The target was a sensory transduction regulator from Xanthomonadaceae.

Target sequence: MKRLPVATALLAASICPPLFAAPPTPKAEAPATQAGADAALGQRLRALGLEPQVDGDGDYRLLFALDGGRQQVTYVRSHTERFGQLEIREIWSPAYQAPGDTLPADIANRLLQDGQENILGAWVRQDGTAIYVTRVPADLAGASLSDAIEATTRAADAMEAQLTPGKDRF

Starting minibinder sequence: MIDFEGDARAIYRALLRRVVRELKERGVYDEDTYQEARLQASLYLGPKRKRPRNEEEARKLVELVVRDVLAAR

Here is the predicted structure of the unmutated complex.
Amino acid sequence: MKRLPVATALLAASICPPLFAAPPTPKAEAPATQAGADAALGQRLRALGLEPQVDGDGDYRLLFALDGGRQQVTYVRSHTERFGQLEIREIWSPAYQAPGDTLPADIANRLLQDGQENILGAWVRQDGTAIYVTRVPADLAGASLSDAIEATTRAADAMEAQLTPGKDRF
Amino acid sequence: MIDFEGDARAIYRALLRRVVRELKERGVYDEDTYQEARLQASLYLGPKRKRPRNEEEARKLVELVVRDVLAAR
């Protein structure tokens, strides 16, 4: 079955639900966001003109229309990771799935070589899936966040085009 | 039965088998939903760091993967 159309149509839900639906005097209970979605992140993504769709784990899914009729899916994780004084947000975009549950060696080596050409992220393997992962400060916003998302998306799409010419699965 | 202390690939295969069974029971199994299930399972086990440690976590993970597969259609 074909993937959903570009994120724009699905994210017409950026139309806010009616605020007059009686905001309670909050007891500081944040309204349930979808499955732990980071609402401030969602607002930052919408402020960039993006139309994020919240997935079942609360991560934001973005579908980009790219040149030549290509598309690419990218995720921005709601949960952050800590390393010392750094709080890190991950951005992912898948680019390839092997038929089996691991990557062929020639593809894995190509991905490692590609890592020399990319400024921000790195390739990772989960089972037979190759995923480009960019790690940024958790509070990244504005143009810098937009640049990180674009870099992630374009690296994944370019590699997909190299590894599976004529396909646009992701 | 999943060996929760065992090989990561065996866990992936067992998870995927359960997801496929659920998709078939719902009448929505096809090549596109299968490939999306492979992707979503990999995302949950990898960068989402949701390796299940027991049967309850495995059941919840199957439900999350199925939900995301259907939402991506």
């Amino acid at each position: 079955m074909k993937r959903l159309p570009v994120a724009t149509a699905l994210l017409a839900a950026s139309i806010c639900p009616p605020l007059f639906a009686a905001p309670p005097t909050p007891k500081a209970e944040a309204p349930a966001t979808q499955a732990g979605a980071d609402a401030a992140l969602g607002q930052r993504l919408r402020a960039l003109g993006l139309e994020p769709q919240v997935d079942g784990d609360g991560d934001y899914r973005l579908l980009f229309a790219l040149d030549g009729g290509r598309q690419q899916v990218t995720y921005v994780r709601s949960h952050t990771e800590r390393f010392g004084q750094l709080e890190i947000r991950e951005i992912w975009s898948p680019a390839y799935q092997a038929p089996g549950d691991t990557l062929p060696a020639d593809i894995a080596n190509r991905l490692l070589q590609d890592g020399q050409e990319n400024i921000l992220g790195a390739w990772v393997r989960q089972d037979g899936t190759a995923i480009y992962v960019t790690r940024v400060p958790a509070d990244l916003a504005g143009a810098s966040l937009s640049d990180a998302i674009e870099a992630t998306t374009r690296a994944a799409d370019a590699m997909e085009a190299q590894l599976t010419p004529g396909k646009d699965r992701f | 039965m999943i060996d929760f202390e065992g090989d990561a690939r065996a866990i992936y295969r067992a998870l995927l088998r359960r997801v496929v069974r659920e998709l078939k029971e719902r009448g929505v199994y096809d090549e596109d939903t299968y490939q999306e299930a492979r992707l979503q399972a990999s995302l949950y086990l990898g960068p989402k760091r949701k390796r299940p440690r027991n049967e309850e976590e495995a059941r919840k993970l199957v439900e999350l993967v199925v939900r995301d597969v259907l939402a991506a259609r």

All structures and binding effects were predicted computationally rather than measured.

## Design 1: D32Y

D32Y replaced an aspartate in binder helix 2 that had no stable target contact. The variant was predicted to underperform its parent, the starting binder, by a wide margin. It could not be placed reliably on the target, so contacts did not explain the loss.

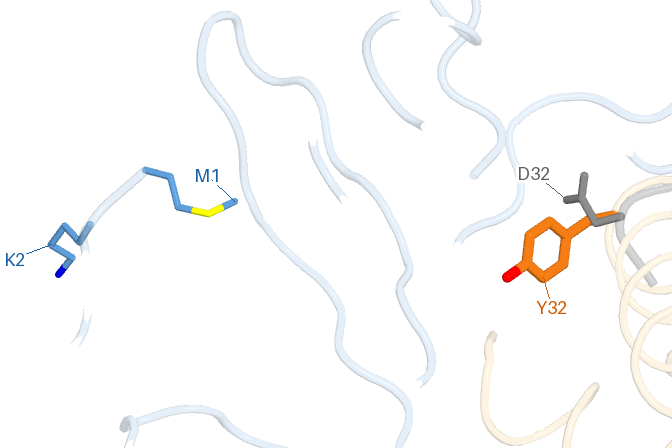
D32Y near target Met1 and Lys2, with the old side chain in gray, the new one in orange and target residues in blue. Here and below, any dashes link polar atoms that lie close in one sampled model; the discussion ignores those that don't recur across predictions.

## Design 2: L45K

L45K replaced a helix 2 leucine that grazed target Gln126 and Asp127. Modelling estimated that the swap greatly diminished binding. No reliable binding mode emerged; the added charge may have disturbed the binder's own hydrophobic packing.

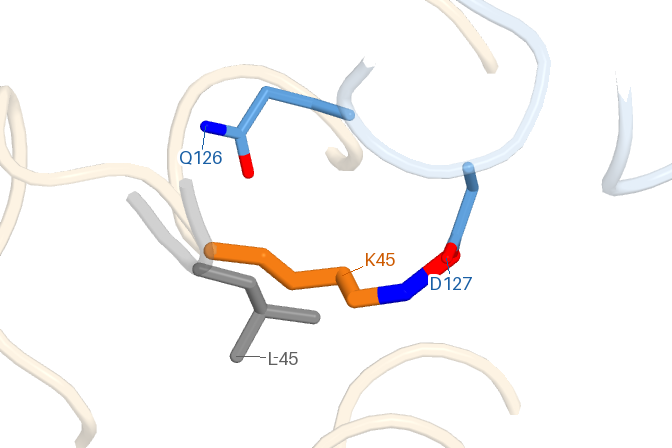
L45K beside target Gln126 and Asp127.

## Design 3: S42A and P47L

S42A and P47L were examined together in helix 2. Binder Ser42 had touched target Gln126 and hydrogen-bonded to Thr129, while binder Pro47 had rested on target Trp92 and Ile131. Predicted binding was enhanced, and this design became the parent.

Ala42 retained only the Gln126 contact, and binder Arg49 lost its salt bridge to target Glu90. Leu47, however, kept both of proline's partners and added target Val124 and Val133. Fuller coverage of this hydrophobic patch probably helped, as might the helix-forming tendency of both new residues, but neither swap was tested alone.

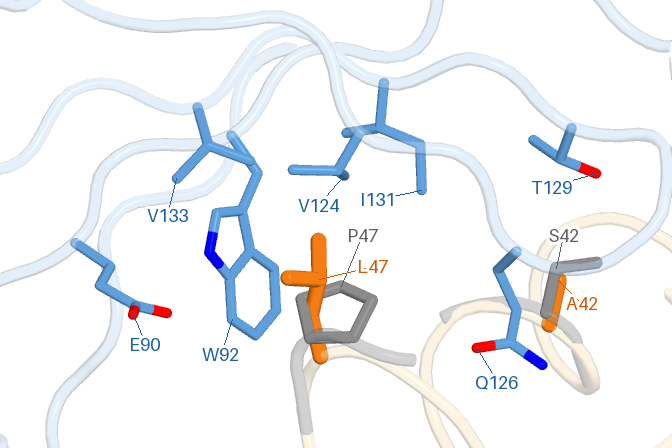
P47L and S42A with target Trp92, Val124, Gln126, Thr129, Ile131 and Val133.

## Design 4: E36W, Y44H and R67S

E36W replaced a glutamate that brushed target Tyr75, Y44H a tyrosine that packed against target Asp57 and hydrogen-bonded to its backbone, and R67S a helix 3 arginine lying against target Gly56. This binder was predicted to fall far short of the parent.

Trp36 reached target Val73, but His44 only skimmed Asp57 and Ser67 made no lasting contact. Binder Gln35 also lost its hydrogen bond to target Arg169. A looser hold on the target's Gly56–Asp57 loop may have contributed.

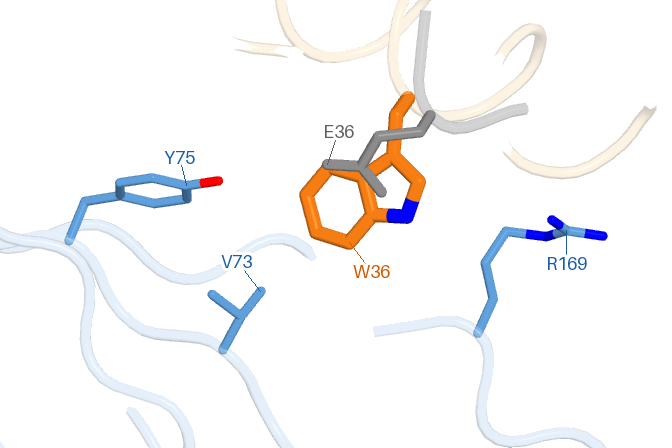
E36W with target Val73, Tyr75 and Arg169.

## Design 5: L45F, L47I and K48R

L45F, L47I and K48R altered the end of helix 2. Binder Leu45 had lightly touched target Gln126, and Leu47 had covered the hydrophobic patch. Binder Lys48 had formed salt bridges with target Asp55 and Asp59 and contacted Asp57, Arg77 and Trp92. Calculations indicated that the swaps sharply reduced binding.

Phe45 had no consistent contact, and Ile47 lost target Val124 and Val133. Arg48 added a salt bridge to Asp57 but lay near the like-charged target Arg77. Poorer packing and repulsion were both plausible causes.

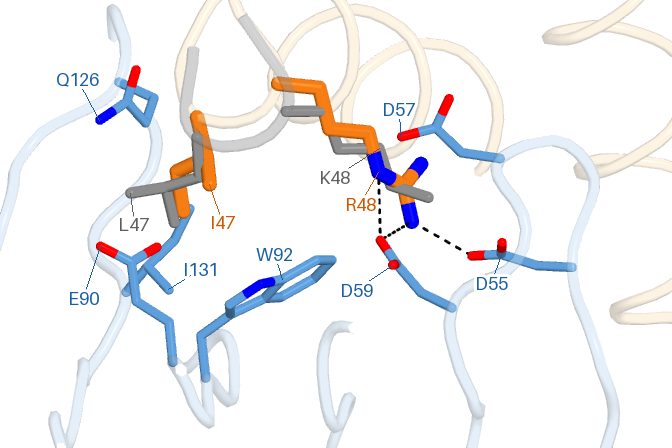
K48R and L47I with target Asp55, Asp57, Asp59, Trp92 and Ile131.

## Design 6: L45V and D68R

This design paired L45V, at the leucine grazing target Gln126, with D68R in helix 3. Binder Asp68 had hydrogen-bonded to the backbone of target Gly56 while lying against the like-charged Asp55. Predicted binding was diminished.

Val45 still grazed Gln126, whereas Arg68 lost the hydrogen bond and approached target Arg61, exchanging one like-charge pairing for another. Binder Gln35 and Tyr44 also lost hydrogen bonds. These changes apparently outweighed gains in helix 1, including a salt bridge from binder Arg13 to target Asp127.

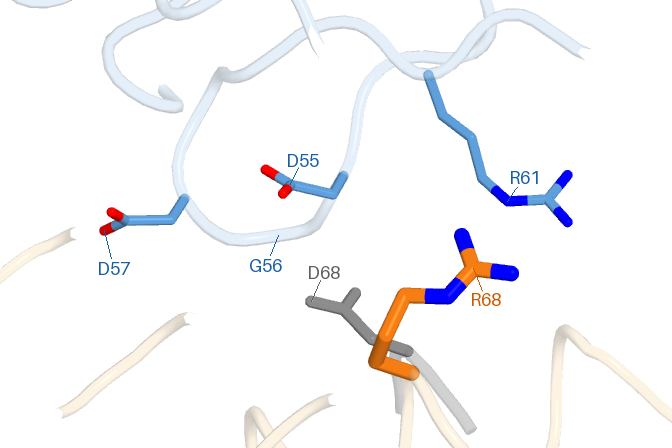
D68R with target Asp55, Gly56, Asp57 and Arg61.

## Design 7: R9K and A72G

R9K replaced a helix 1 arginine salt-bridged to target Asp101, and A72G a helix 3 alanine that just reached target Arg61. The resulting binder was expected to underperform the parent.

Lys9 kept the salt bridge and Gly72 remained marginal. Binder Tyr12 lost its packing against target Asp127, and binder Arg38 its hydrogen bond to target Gly100. Glycine may have loosened the helix end, although this comparison could not separate the swaps.

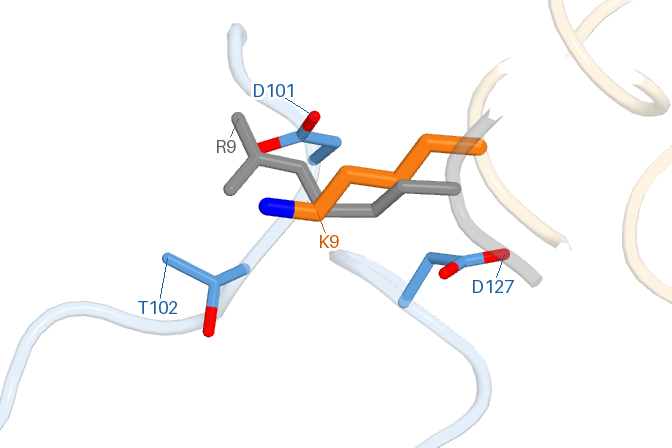
R9K with target Asp101, Thr102 and Asp127.

## Design 8: K48N and L64F

K48N removed the lysine paired with target Asp55 and Asp59, and L64F enlarged a helix 3 leucine resting on target Gly56. Modelling estimated that binding was severely weakened. The complex was too uncertain for contacts to be assigned. Loss of the positive charge facing the aspartates, or crowding by phenylalanine, could have been responsible.

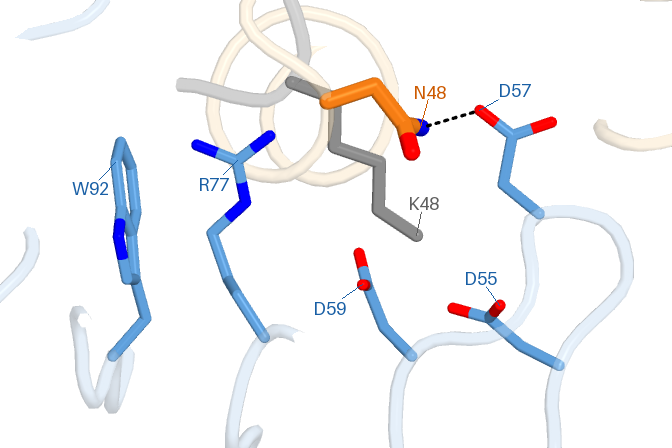
K48N with target Asp55, Asp57, Asp59, Arg77 and Trp92.

## Design 9: Y12L, A42G and L47I

Y12L, A42G and L47I were examined next. The original residues had packed against target Asp127, Gln126 and the hydrophobic patch, respectively. Computed binding was greatly diminished.

Leu12 and Gly42 scarcely reached their partners, and Ile47 retained only target Trp92 and Val133. Binder Leu43 also lost its packing against target Tyr75, and binder Gln35 its hydrogen bond to target Arg169. The decline probably reflected thinner packing at several sites.

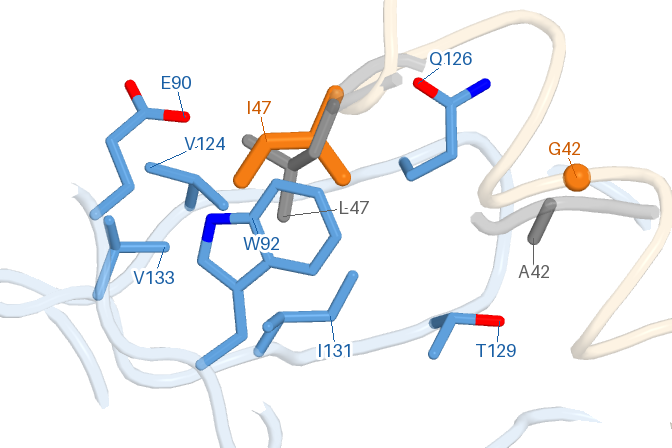
L47I and A42G with target Trp92, Val124, Gln126, Ile131 and Val133.

## Design 10: R17A

R17A shortened a helix 1 arginine with no persistent target contact. The variant was predicted to roughly match the parent and was not carried forward. Ala17 likewise did not engage the target, suggesting that the long side chain was dispensable.

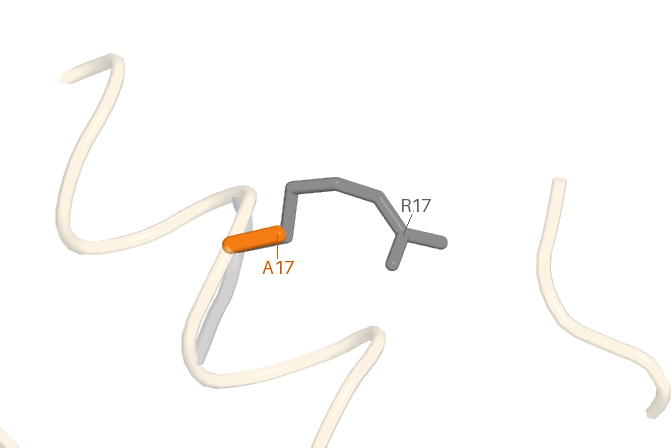
R17A, with no target residue near enough to be shown.

## Design 11: L15F

L15F replaced a helix 1 leucine that also lacked a stable target contact. Calculations indicated that the swap boosted binding, and this design became the parent.

Phe15 made no stable target contact either, although binder Arg38 no longer lay close to the like-charged target Arg169. The larger ring may have improved the binder's internal packing, but direct contacts did not explain the gain.

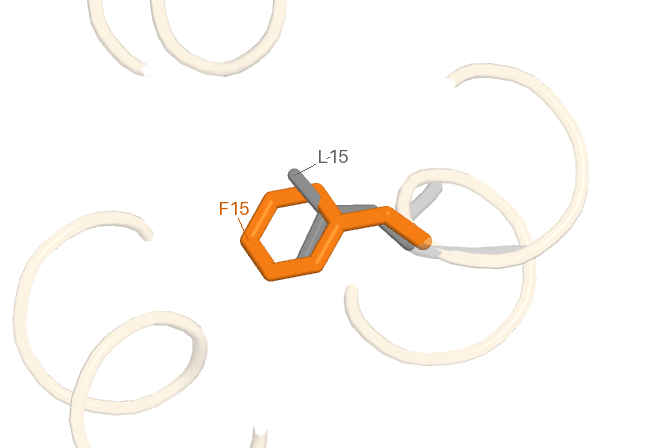
L15F, with no target residue within drawing range.

## Design 12: R38W and L47V

This design combined R38W with L47V, at the leucine covering the hydrophobic patch. Binder Arg38 had lain against target Gln97 and hydrogen-bonded to the backbone of Ala98 and Gly100. Predicted binding was much reduced.

Trp38 packed against target Gln97 and Pro99 without those hydrogen bonds, and the shorter Val47 missed target Val124 and Val133. Both losses probably mattered, and a restored salt bridge from binder Arg49 to target Glu90 did not compensate.

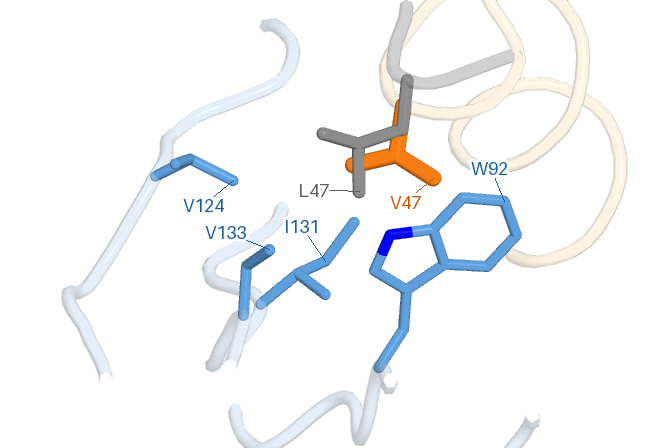
L47V with target Trp92, Val124, Ile131 and Val133.

## Design 13: R9K

R9K, now alone, replaced the arginine paired with target Asp101. This binder was expected to perform about as well as the parent, which was retained. Lys9 preserved both the packing and the salt bridge. This pointed to A72G as the likelier liability in design 7, although the parent had since acquired Phe15.

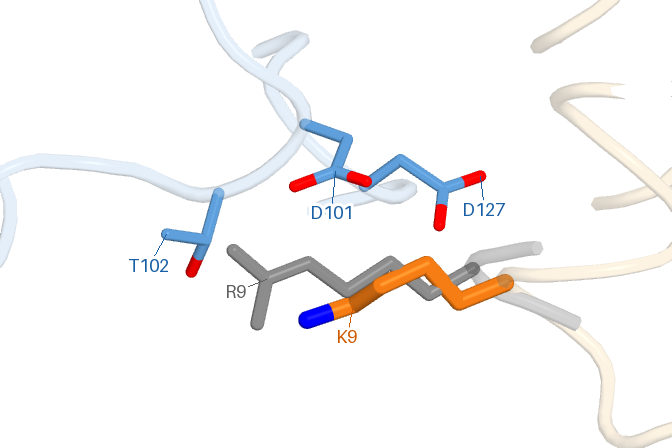
R9K beside target Asp101, Thr102 and Asp127.

## Design 14: R38K and D68T

R38K and D68T replaced residues that hydrogen-bonded to the target backbone, the first at Ala98 and Gly100 and the second at Gly56. Modelling estimated that the pair diminished binding.

Lys38 only brushed target Gln97, Ala98 and Pro99, and Thr68 had no lasting contact. Lysine kept the charge but lacked arginine's branched set of hydrogen-bond donors. Weaker anchoring at either loop could have explained the result.

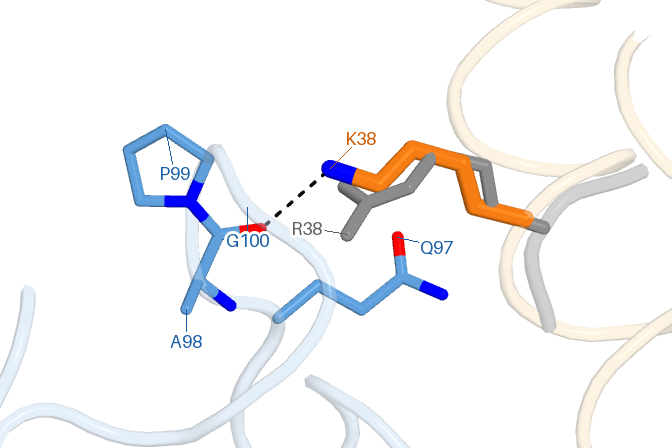
R38K with target Gln97, Ala98, Pro99 and Gly100.

## Design 15: G6A, R9S and L64I

G6A, R9S and L64I were examined together. Binder Gly6, in a loop, had no regular target partner, binder Arg9 had paired with target Asp101, and binder Leu64 had rested on target Gly56. Predicted binding was enhanced, and all three swaps were kept.

Ser9 gave up the salt bridge and hydrogen-bonded to target Asp127, while binder Arg13 still paired with Asp101. Ile64 kept the Gly56 contact, and Ala6 gained none. The new hydrogen bond or a stiffer loop may have helped, but no swap was isolated.

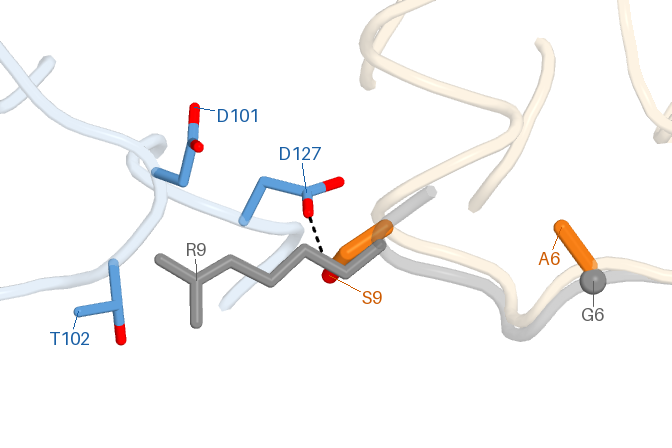
R9S and G6A with target Asp101, Thr102 and Asp127.

## What the predictions favored

Design 15 was the best overall. It carried G6A, R9S, L15F, S42A, P47L and L64I, and was predicted to bind far better than the starting binder, with a confidently modelled interface.

Final sequence: MIDFEADASAIYRAFLRRVVRELKERGVYDEDTYQEARLQAALYLGLKRKRPRNEEEARKLVEIVVRDVLAAR

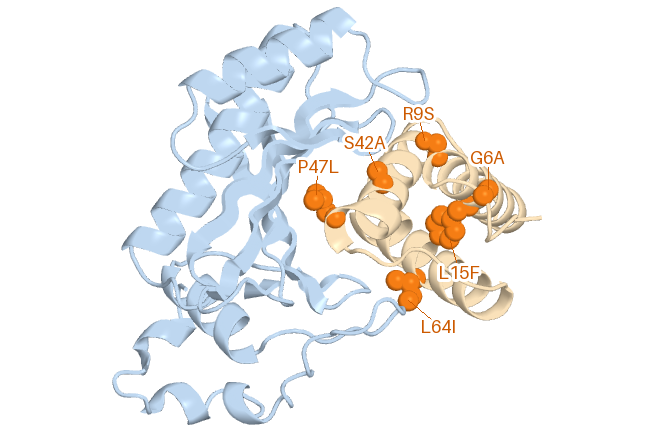
The final complex, with the target in pale blue, the binder in pale orange and side chains changed from the start as orange spheres.

The predictions favored an interface carried mainly by binder helix 2. Leucine at position 47 covered target Trp92, Val124, Ile131 and Val133, accompanied by a small alanine at 42 against Gln126. Lysine at 48 met the acidic Asp55, Asp57 and Asp59, and arginine at 38 bonded to the backbone of Ala98 and Gly100. Binder Tyr44 and Asp68 hydrogen-bonded to the target's Gly56–Asp57 loop, with an aliphatic residue at 64 alongside. In helix 1, Ser9 and Tyr12 engaged target Asp127 and Arg13 engaged target Asp101, while phenylalanine at 15 appeared to help indirectly.

The predictions disfavored tyrosine at binder position 32 and lysine at 45, each tested alone. On the weaker evidence of combined swaps, they also argued against β-branched residues at 47, glycine at helical positions 42 and 72, and replacement of Arg38, Tyr44, Lys48 or Asp68, even where the charge at 38 or 48 was conserved.